Scientist: The target is a response regulatory domain-containing protein from Cystobacterineae.

Target sequence: MLSPIVLISDDEPLVVSALAREARRTGLASVADTTSRHVLELARQHRPAVIILDIHQREDGRDLLARLKQDPETRECKVVILSGVEDQFTRHVCFELGADAYEVKPFDHTFMTRVARMAGLLALSAQGPAASGA

Starting binder: SPLEAFLRAVRNFGDDPGNEAANARAVRESLRELAERSSDPKLRRKAAAFVPLGESDPSAFNLSNVRIIALILQQP

Modelled complex:
Amino acid sequence: MLSPIVLISDDEPLVVSALAREARRTGLASVADTTSRHVLELARQHRPAVIILDIHQREDGRDLLARLKQDPETRECKVVILSGVEDQFTRHVCFELGADAYEVKPFDHTFMTRVARMAGLLALSAQGPAASGA
Amino acid sequence: SPLEAFLRAVRNFGDDPGNEAANARAVRESLRELAERSSDPKLRRKAAAFVPLGESDPSAFNLSNVRIIALILQQP
């Protein structure tokens, strides 16, 4: 069973602070790793519903993504890639590795709401007549 | 096997990264062979998705990216 927690793996402290503030605004707890070294450990420990994963940090985020999706204890966690650049090769490989979404920085005010929806916190409560059902 | 040939090309690239153009070419050729000749239809499909990416942007077949391709193709 996954927890209503977002794990934030990004080596930019201002990005982590902004994401954590947005998570709190939408009702998600957050855990952060600015070093990339503890992502798998934190994911196993907290069983987060969503992991927000930067590509360009000390460890390659694509390698971290692959390891998260190969581990039975963490592969159910949704993984949202939050990348500094749009790159079709990297986008393709991330989806092949099991990413659930790929977003490009900077993120807008709707981003964390979409993450919370993935976490099941806002599953259908924010949908109106114009949105598809889930 | 075609997968073993592809992985050997990636390993050779890692052993001699300064010869980038020749190694990238060898990786692209072995990937094309894998996409055409592997007996595993899932592996053929995965490999085939990468062939045009390397042809349209040869710089995409740098060592870092080809190692990620190798990781994907070795997944069960």

Colleague: All the complexes here are computer models, and the binding outcomes are predictions drawn from them, not measurements.

Scientist: Should I expect P2E in the binder to leave binding intact, or change it?

Colleague: Leave it intact, by prediction. Position 2 lies in the binder's first helix, where neither proline nor glutamate keeps steady contact with the target. The starting design remains the parent.

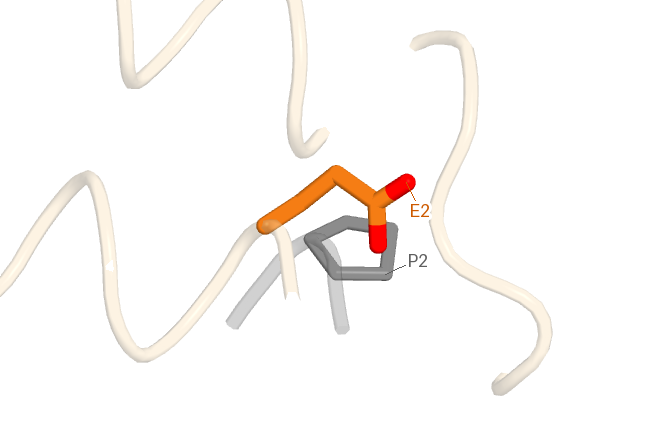
P2E, with no target residue near enough to draw; close-ups show old side chains in gray, new ones in orange and target residues in blue. Only one of the repeated predictions is pictured each time, with dashes for its possible hydrogen bonds; some don't hold up in repeat predictions, and the text doesn't count them.

Scientist: Would I68K+I72K+Q75K hurt the binder's grip?

Colleague: Yes, predicted binding weakens drastically. In the parent's fourth helix, Ile68 rests against target Arg62 and Val93, and Ile72 against target Val93, Glu96 and Leu97. The binder's loop residue Gln75 only grazes the target. The candidate has no reliable pose, so its contacts are unknown. Putting charges on a largely greasy patch is a plausible cause, though no single lysine can be blamed.

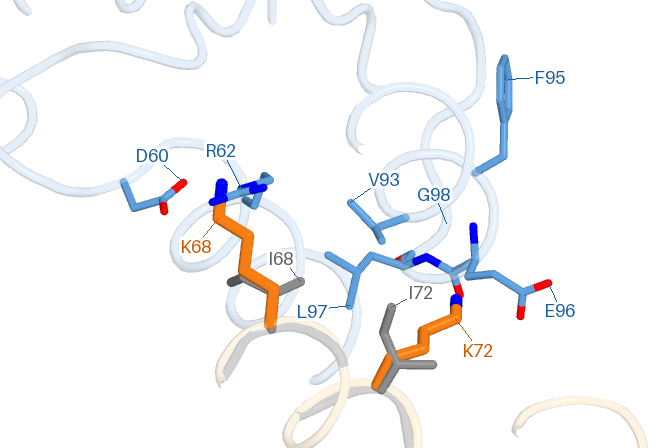
I68K+I72K laid onto the parent's pose, near target Arg62, Val93, Glu96 and Leu97.

Scientist: Would I69M bind any differently from the parent?

Colleague: Yes, more strongly in the model. Met69, in the fourth helix, lies against target Phe89 as isoleucine does, and the binder's loop residue Phe61 now meets that ring too. The flexible, unbranched methionine may let these side chains settle around it more closely. This candidate becomes the parent.

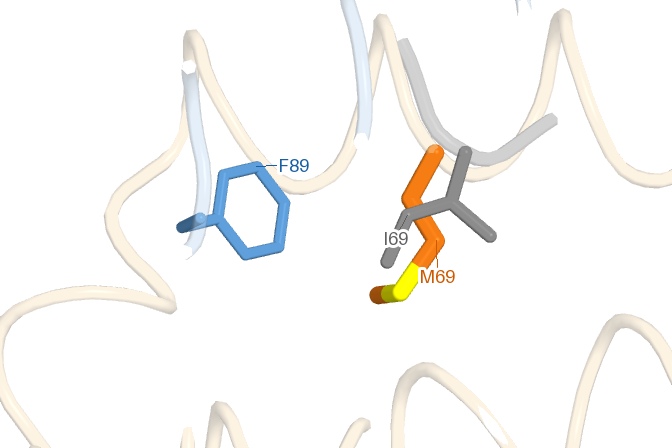
I69M beside target Phe89.

Scientist: Does binding survive A60R intact?

Colleague: No, it is predicted to weaken. The binder's Ala60 sits in a loop against target Phe89. Arginine keeps that contact and forms a salt bridge with target Asp87, but binder Leu53 loses target His92 and binder Phe61 loses target Phe89. The long, charged side chain seems to cost more in nearby packing than its bridge returns, so we keep alanine.

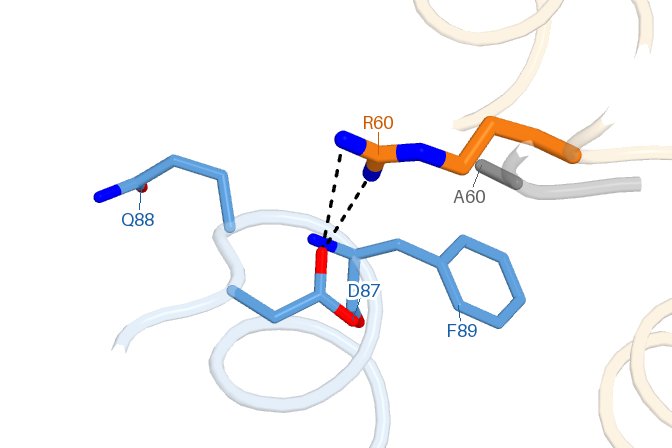
A60R with target Asp87, Gln88 and Phe89.

Scientist: Should I expect F61M+N65E+Q75E to preserve binding, or change it?

Colleague: Change it, much for the worse, the prediction says. In the parent, Phe61 and the fourth helix's Asn65 both touch target Phe89, and Asn65 hydrogen-bonds to target Arg62. Binder Gln75 brushes target Glu96. The candidate finds no dependable pose. Glutamate might suit an arginine, but may be costly beside an aromatic ring or another acid. These effects can't be separated.

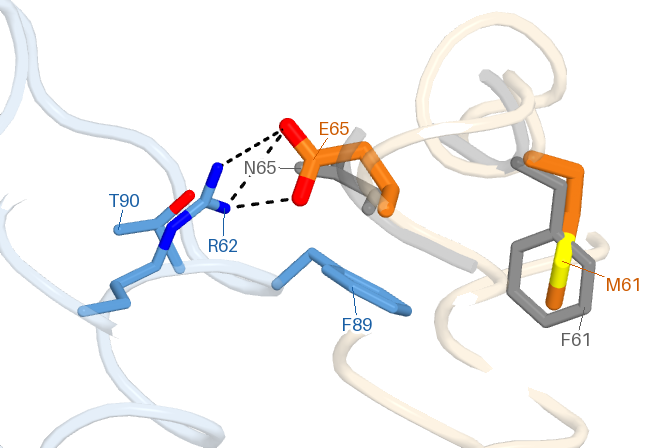
N65E+F61M near target Arg62, Phe89 and Thr90.

Scientist: Would L53F hurt the binder's grip?

Colleague: No, the model has it improving. Leu53, in the third helix, covers target Phe89 and His92, and phenylalanine extends that coverage to target Gln88. A broad ring probably suits this partly aromatic surface, even though binder Ala60 and Phe61 lose touch with target Phe89. This is the new parent, carrying I69M+L53F.

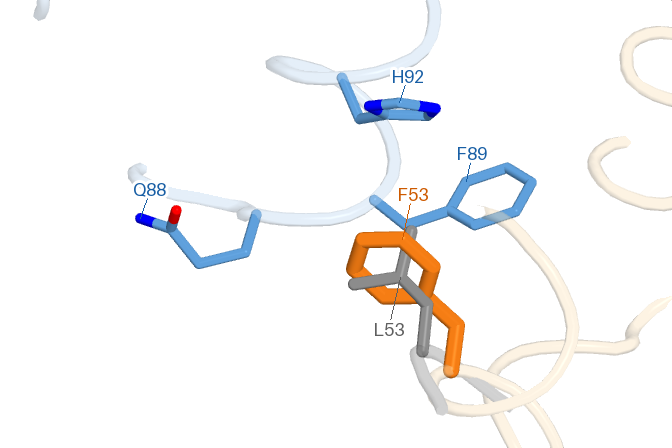
L53F with target Gln88, Phe89 and His92.

Scientist: Would F50L bind any differently from the parent?

Colleague: No, essentially no differently, as predicted. Phe50, also in the third helix, presses on target Phe89, His92 and Val93, while the smaller leucine only skims them. The contacts don't explain why that costs so little. Phenylalanine stays.

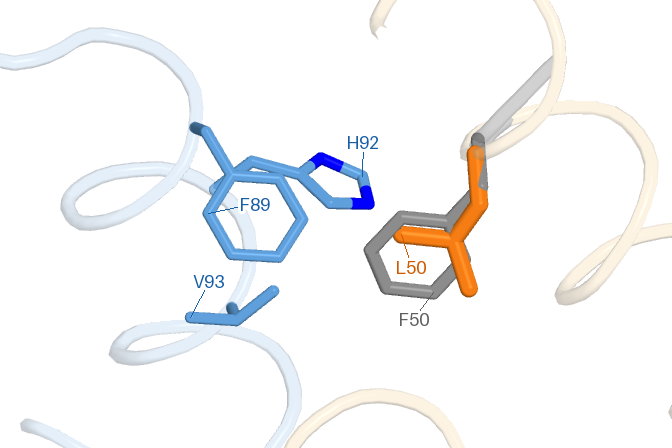
F50L with target Phe89, His92 and Val93.

Scientist: Does binding survive K46R intact?

Colleague: Yes, intact in the prediction. The third helix's Lys46 hardly reaches target Glu96, whereas arginine forms a salt bridge with it. Such a pair may gain little if water already satisfies both charges. The parent keeps lysine.

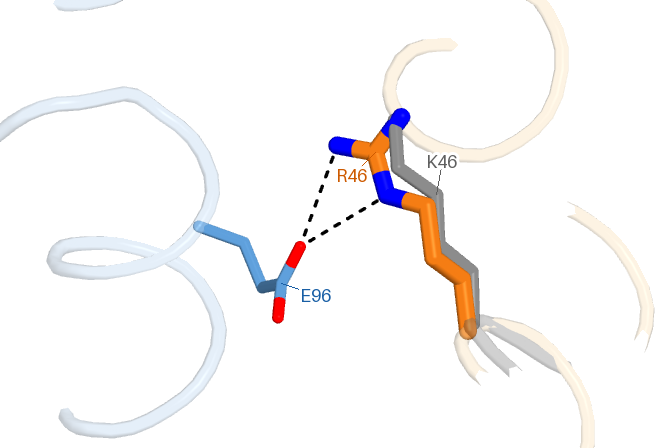
K46R beside target Glu96.

Scientist: Should I expect R32K+P52A+A60V to leave binding intact, or change it?

Colleague: Change it, for the better, by prediction. Binder positions 32 and 52, in the second and third helices, make no steady target contact before or after. Val60 restores the loop's contact with target Phe89, and binder Lys46 now forms a salt bridge with target Glu96. Valine may add a compact greasy surface, and replacing proline may steady the helix, but neither can take sole credit. All three substitutions pass into the new parent.

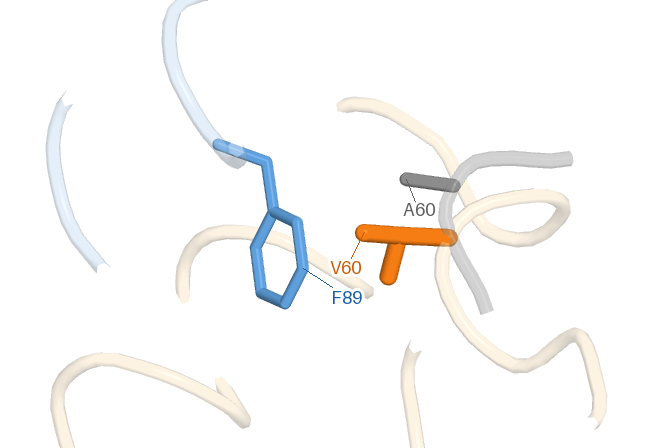
A60V beside target Phe89.

Scientist: Would F53Y hurt the binder's grip?

Colleague: No, predicted binding holds steady. Tyrosine lies against target Gln88, Phe89 and His92 just as phenylalanine does. The ring appears to be what counts, with the hydroxyl tolerated but unrewarded. Phe53 stays.

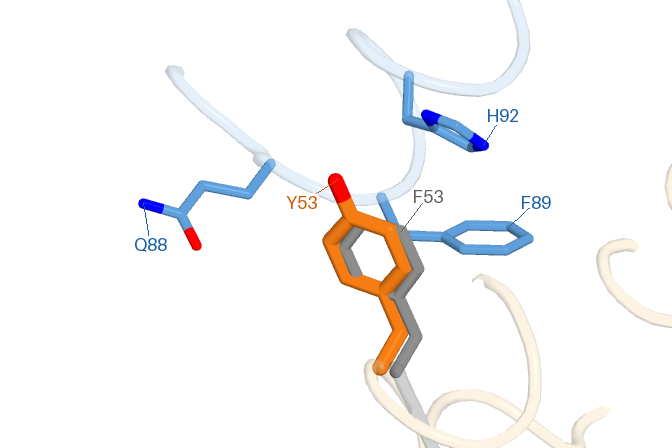
F53Y with target Gln88, Phe89 and His92.

Scientist: Would N65W bind any differently from the parent?

Colleague: Yes, far more weakly in the model. Tryptophan spreads over target Arg62, Phe89, Thr90 and Val93, but gives up asparagine's hydrogen bond to that arginine. Binder Phe50 and Ile68 both lose target Val93, although binder Gln75 gains a hydrogen bond to the backbone of target Glu96. I infer that the bulky ring crowds out its neighbors where a small polar residue fits well.

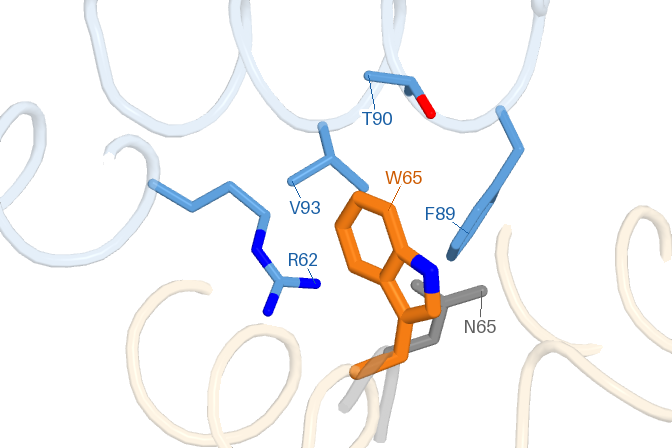
N65W with target Arg62, Phe89, Thr90 and Val93.

Scientist: Does binding survive K46W+I72V+Q75L intact?

Colleague: No, the prediction is weaker. Binder Trp46 leans on target His92 and Glu96 but cannot make lysine's salt bridge. The shorter Val72 keeps target Leu97 while losing target Val93 and Glu96, and binder Leu75 remains marginal. Binder Phe50 also leaves target Val93. Thinner packing and the lost charge pair could both contribute, and none of these substitutions is kept.

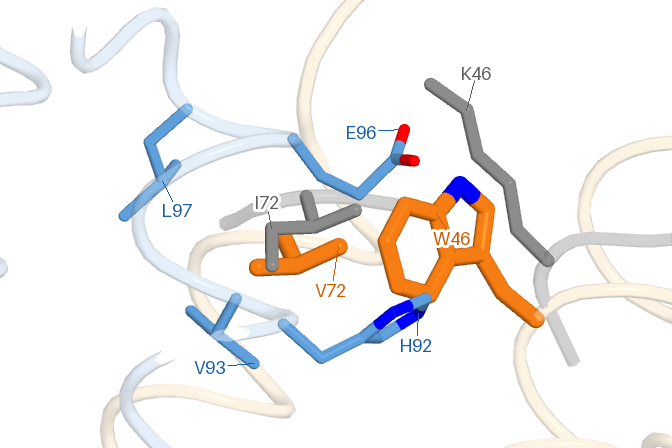
I72V+K46W near target His92, Val93, Glu96 and Leu97.

Scientist: Should I expect I72M to preserve binding, or change it?

Colleague: Change it, for the worse, in the model. Methionine touches the same target residues as isoleucine, Val93, Glu96 and Leu97, and binder Ile68 picks up target Asp63. Yet binder Lys46 loses its salt bridge and binder Phe50 loses target Val93. Isoleucine's particular size and branching may hold this region in register, so being hydrophobic seems insufficient here.

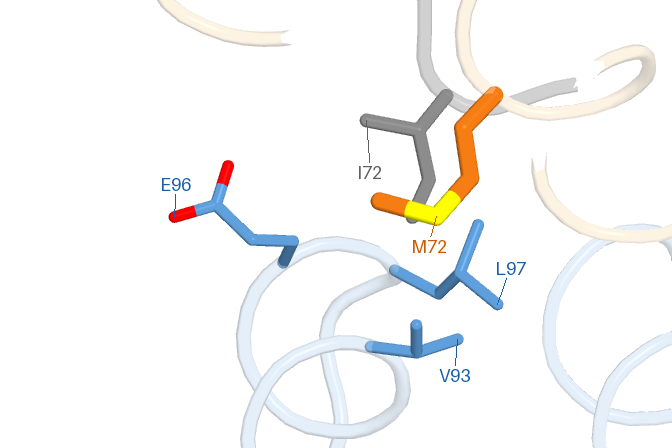
I72M with target Val93, Glu96 and Leu97.

Scientist: Would E4R+A21R+A49K hurt the binder's grip?

Colleague: No, binding is expected to hold steady. Binder positions 4 and 21, in the first two helices, have no lasting target contact either way. In the third helix, Lys49 lies against target His92, which alanine scarcely reaches. That extra contact brings the candidate no evident benefit, and the parent stands.

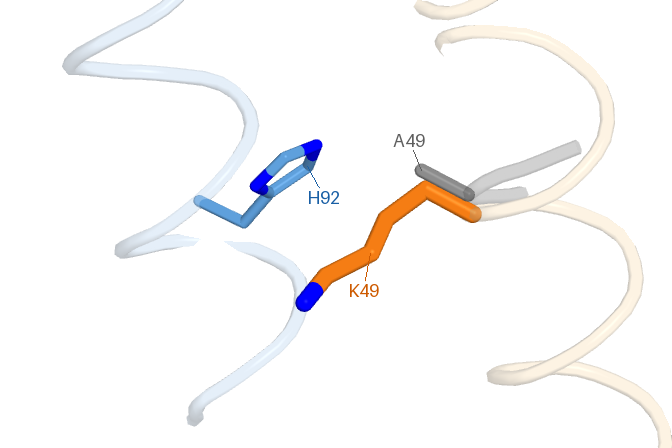
A49K beside target His92.

Scientist: Would V60S+I68F+L71N bind any differently from the parent?

Colleague: Yes, far more weakly, and the modeled pose shifts. Binder Ser60 only brushes target Phe89, while Phe68 adds that ring to isoleucine's contacts. Asn71, in the fourth helix, loses leucine's light touch on target Asp63 and Ala66. Binder Asn65 gains hydrogen bonds to target Asp87 and Thr90, and binder Asp57 meets target Gln88. However, the Lys46 salt bridge goes, and binder Phe50 and Ile72 leave target Val93. The new contacts apparently can't replace the old fit, though which substitution drives the shift is unclear.

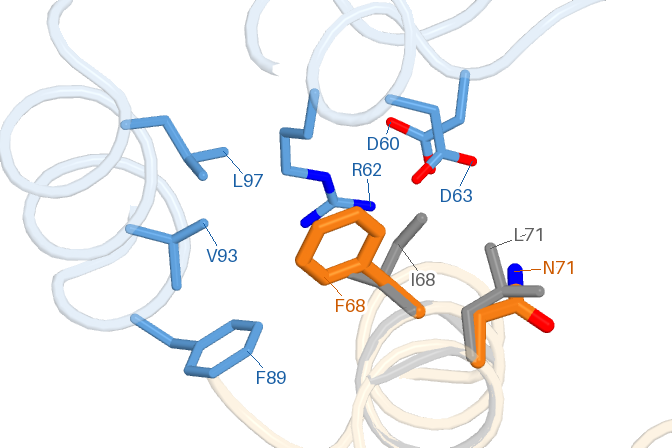
I68F+L71N, with the parent laid onto the new pose, near target Arg62, Asp63, Phe89 and Val93.

Scientist: Does binding survive L71K intact?

Colleague: Yes, intact by prediction. Lysine turns a glancing contact into a salt bridge with target Asp63, and binder Gln75 hydrogen-bonds to the backbone of target Glu96. These polar contacts at the rim probably do little more than replace bonds to water. Leu71 stays.

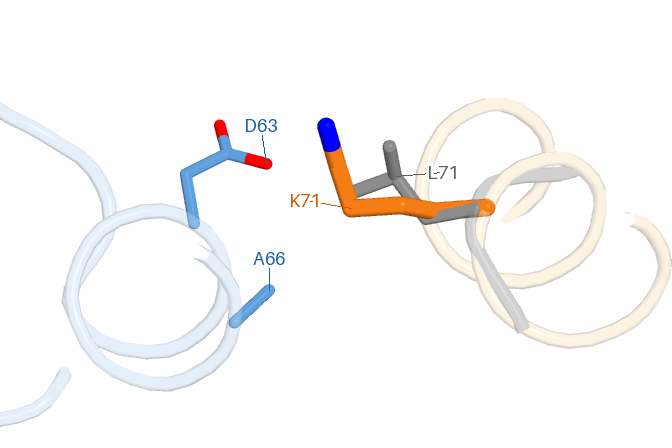
L71K with target Asp63 and Ala66.

Scientist: Should I expect N65E+I68W+I72F to leave binding intact, or change it?

Colleague: Change it, greatly for the worse, the model suggests. The parent uses these fourth-helix positions to hydrogen-bond to target Arg62 and cover target Phe89, Val93 and Leu97. The candidate has no trustworthy pose. Large rings plus a new charge may overwhelm a closely fitted surface, but their individual effects are unknown.

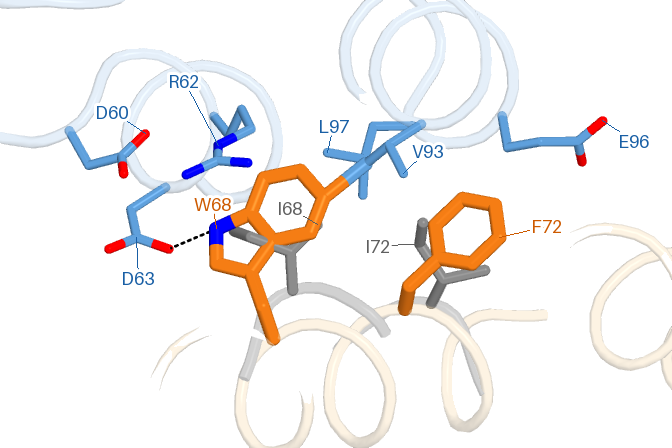
I68W+I72F near target Arg62, Val93, Glu96 and Leu97.

Scientist: Would V60I hurt the binder's grip?

Colleague: No, predicted binding stays about level. Isoleucine rests on target Phe89 as valine does, and its extra carbon seems to add nothing useful. Valine stays.

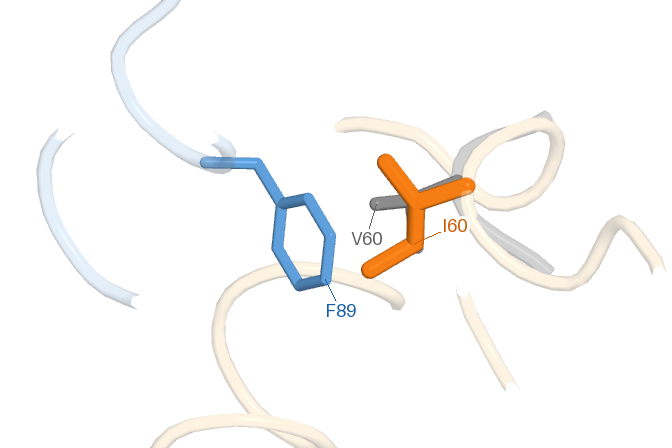
V60I beside target Phe89.

Scientist: Which design comes out best overall?

Colleague: The parent carrying R32K+P52A+L53F+A60V+I69M. It has a confidently modeled interface and is predicted to bind far better than the starting design.

Final binder: SPLEAFLRAVRNFGDDPGNEAANARAVRESLKELAERSSDPKLRRKAAAFVAFGESDPSVFNLSNVRIMALILQQP

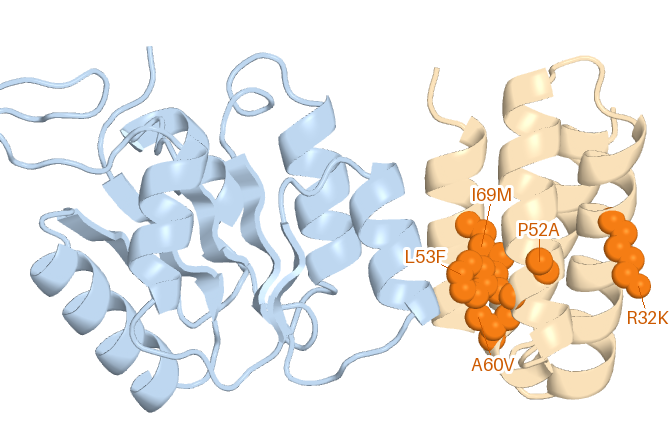
The final complex, with the target pale blue, the binder pale orange and side chains that differ from the start as orange spheres.

Scientist: So what does this target want from a binder?

Colleague: The predictions favor close, hydrophobic packing around target Phe89 and Val93. On the binder, that means an aromatic ring at 53, methionine over isoleucine at 69, and probably valine or isoleucine at 60. Position 50 accepts phenylalanine or leucine. Isoleucine is favored at 72, reaching target Val93 and Leu97, and is the safest choice at 68, although that position only changes alongside others.

The models also favor keeping the binder's small, polar Asn65, which hydrogen-bonds to target Arg62, as does the untested binder Ser64. Lysine or arginine at 46 can pair with target Glu96, but adding a salt bridge through a single substitution at 46, 60 or 71 brings no predicted gain.

They argue against arginine at 60, tryptophan at 65, methionine at 72, and combinations that load 65, 68 and 72 with charge or bulk. Above all, they disfavor new contacts that come at the expense of the binder's packing on target Phe89 and Val93.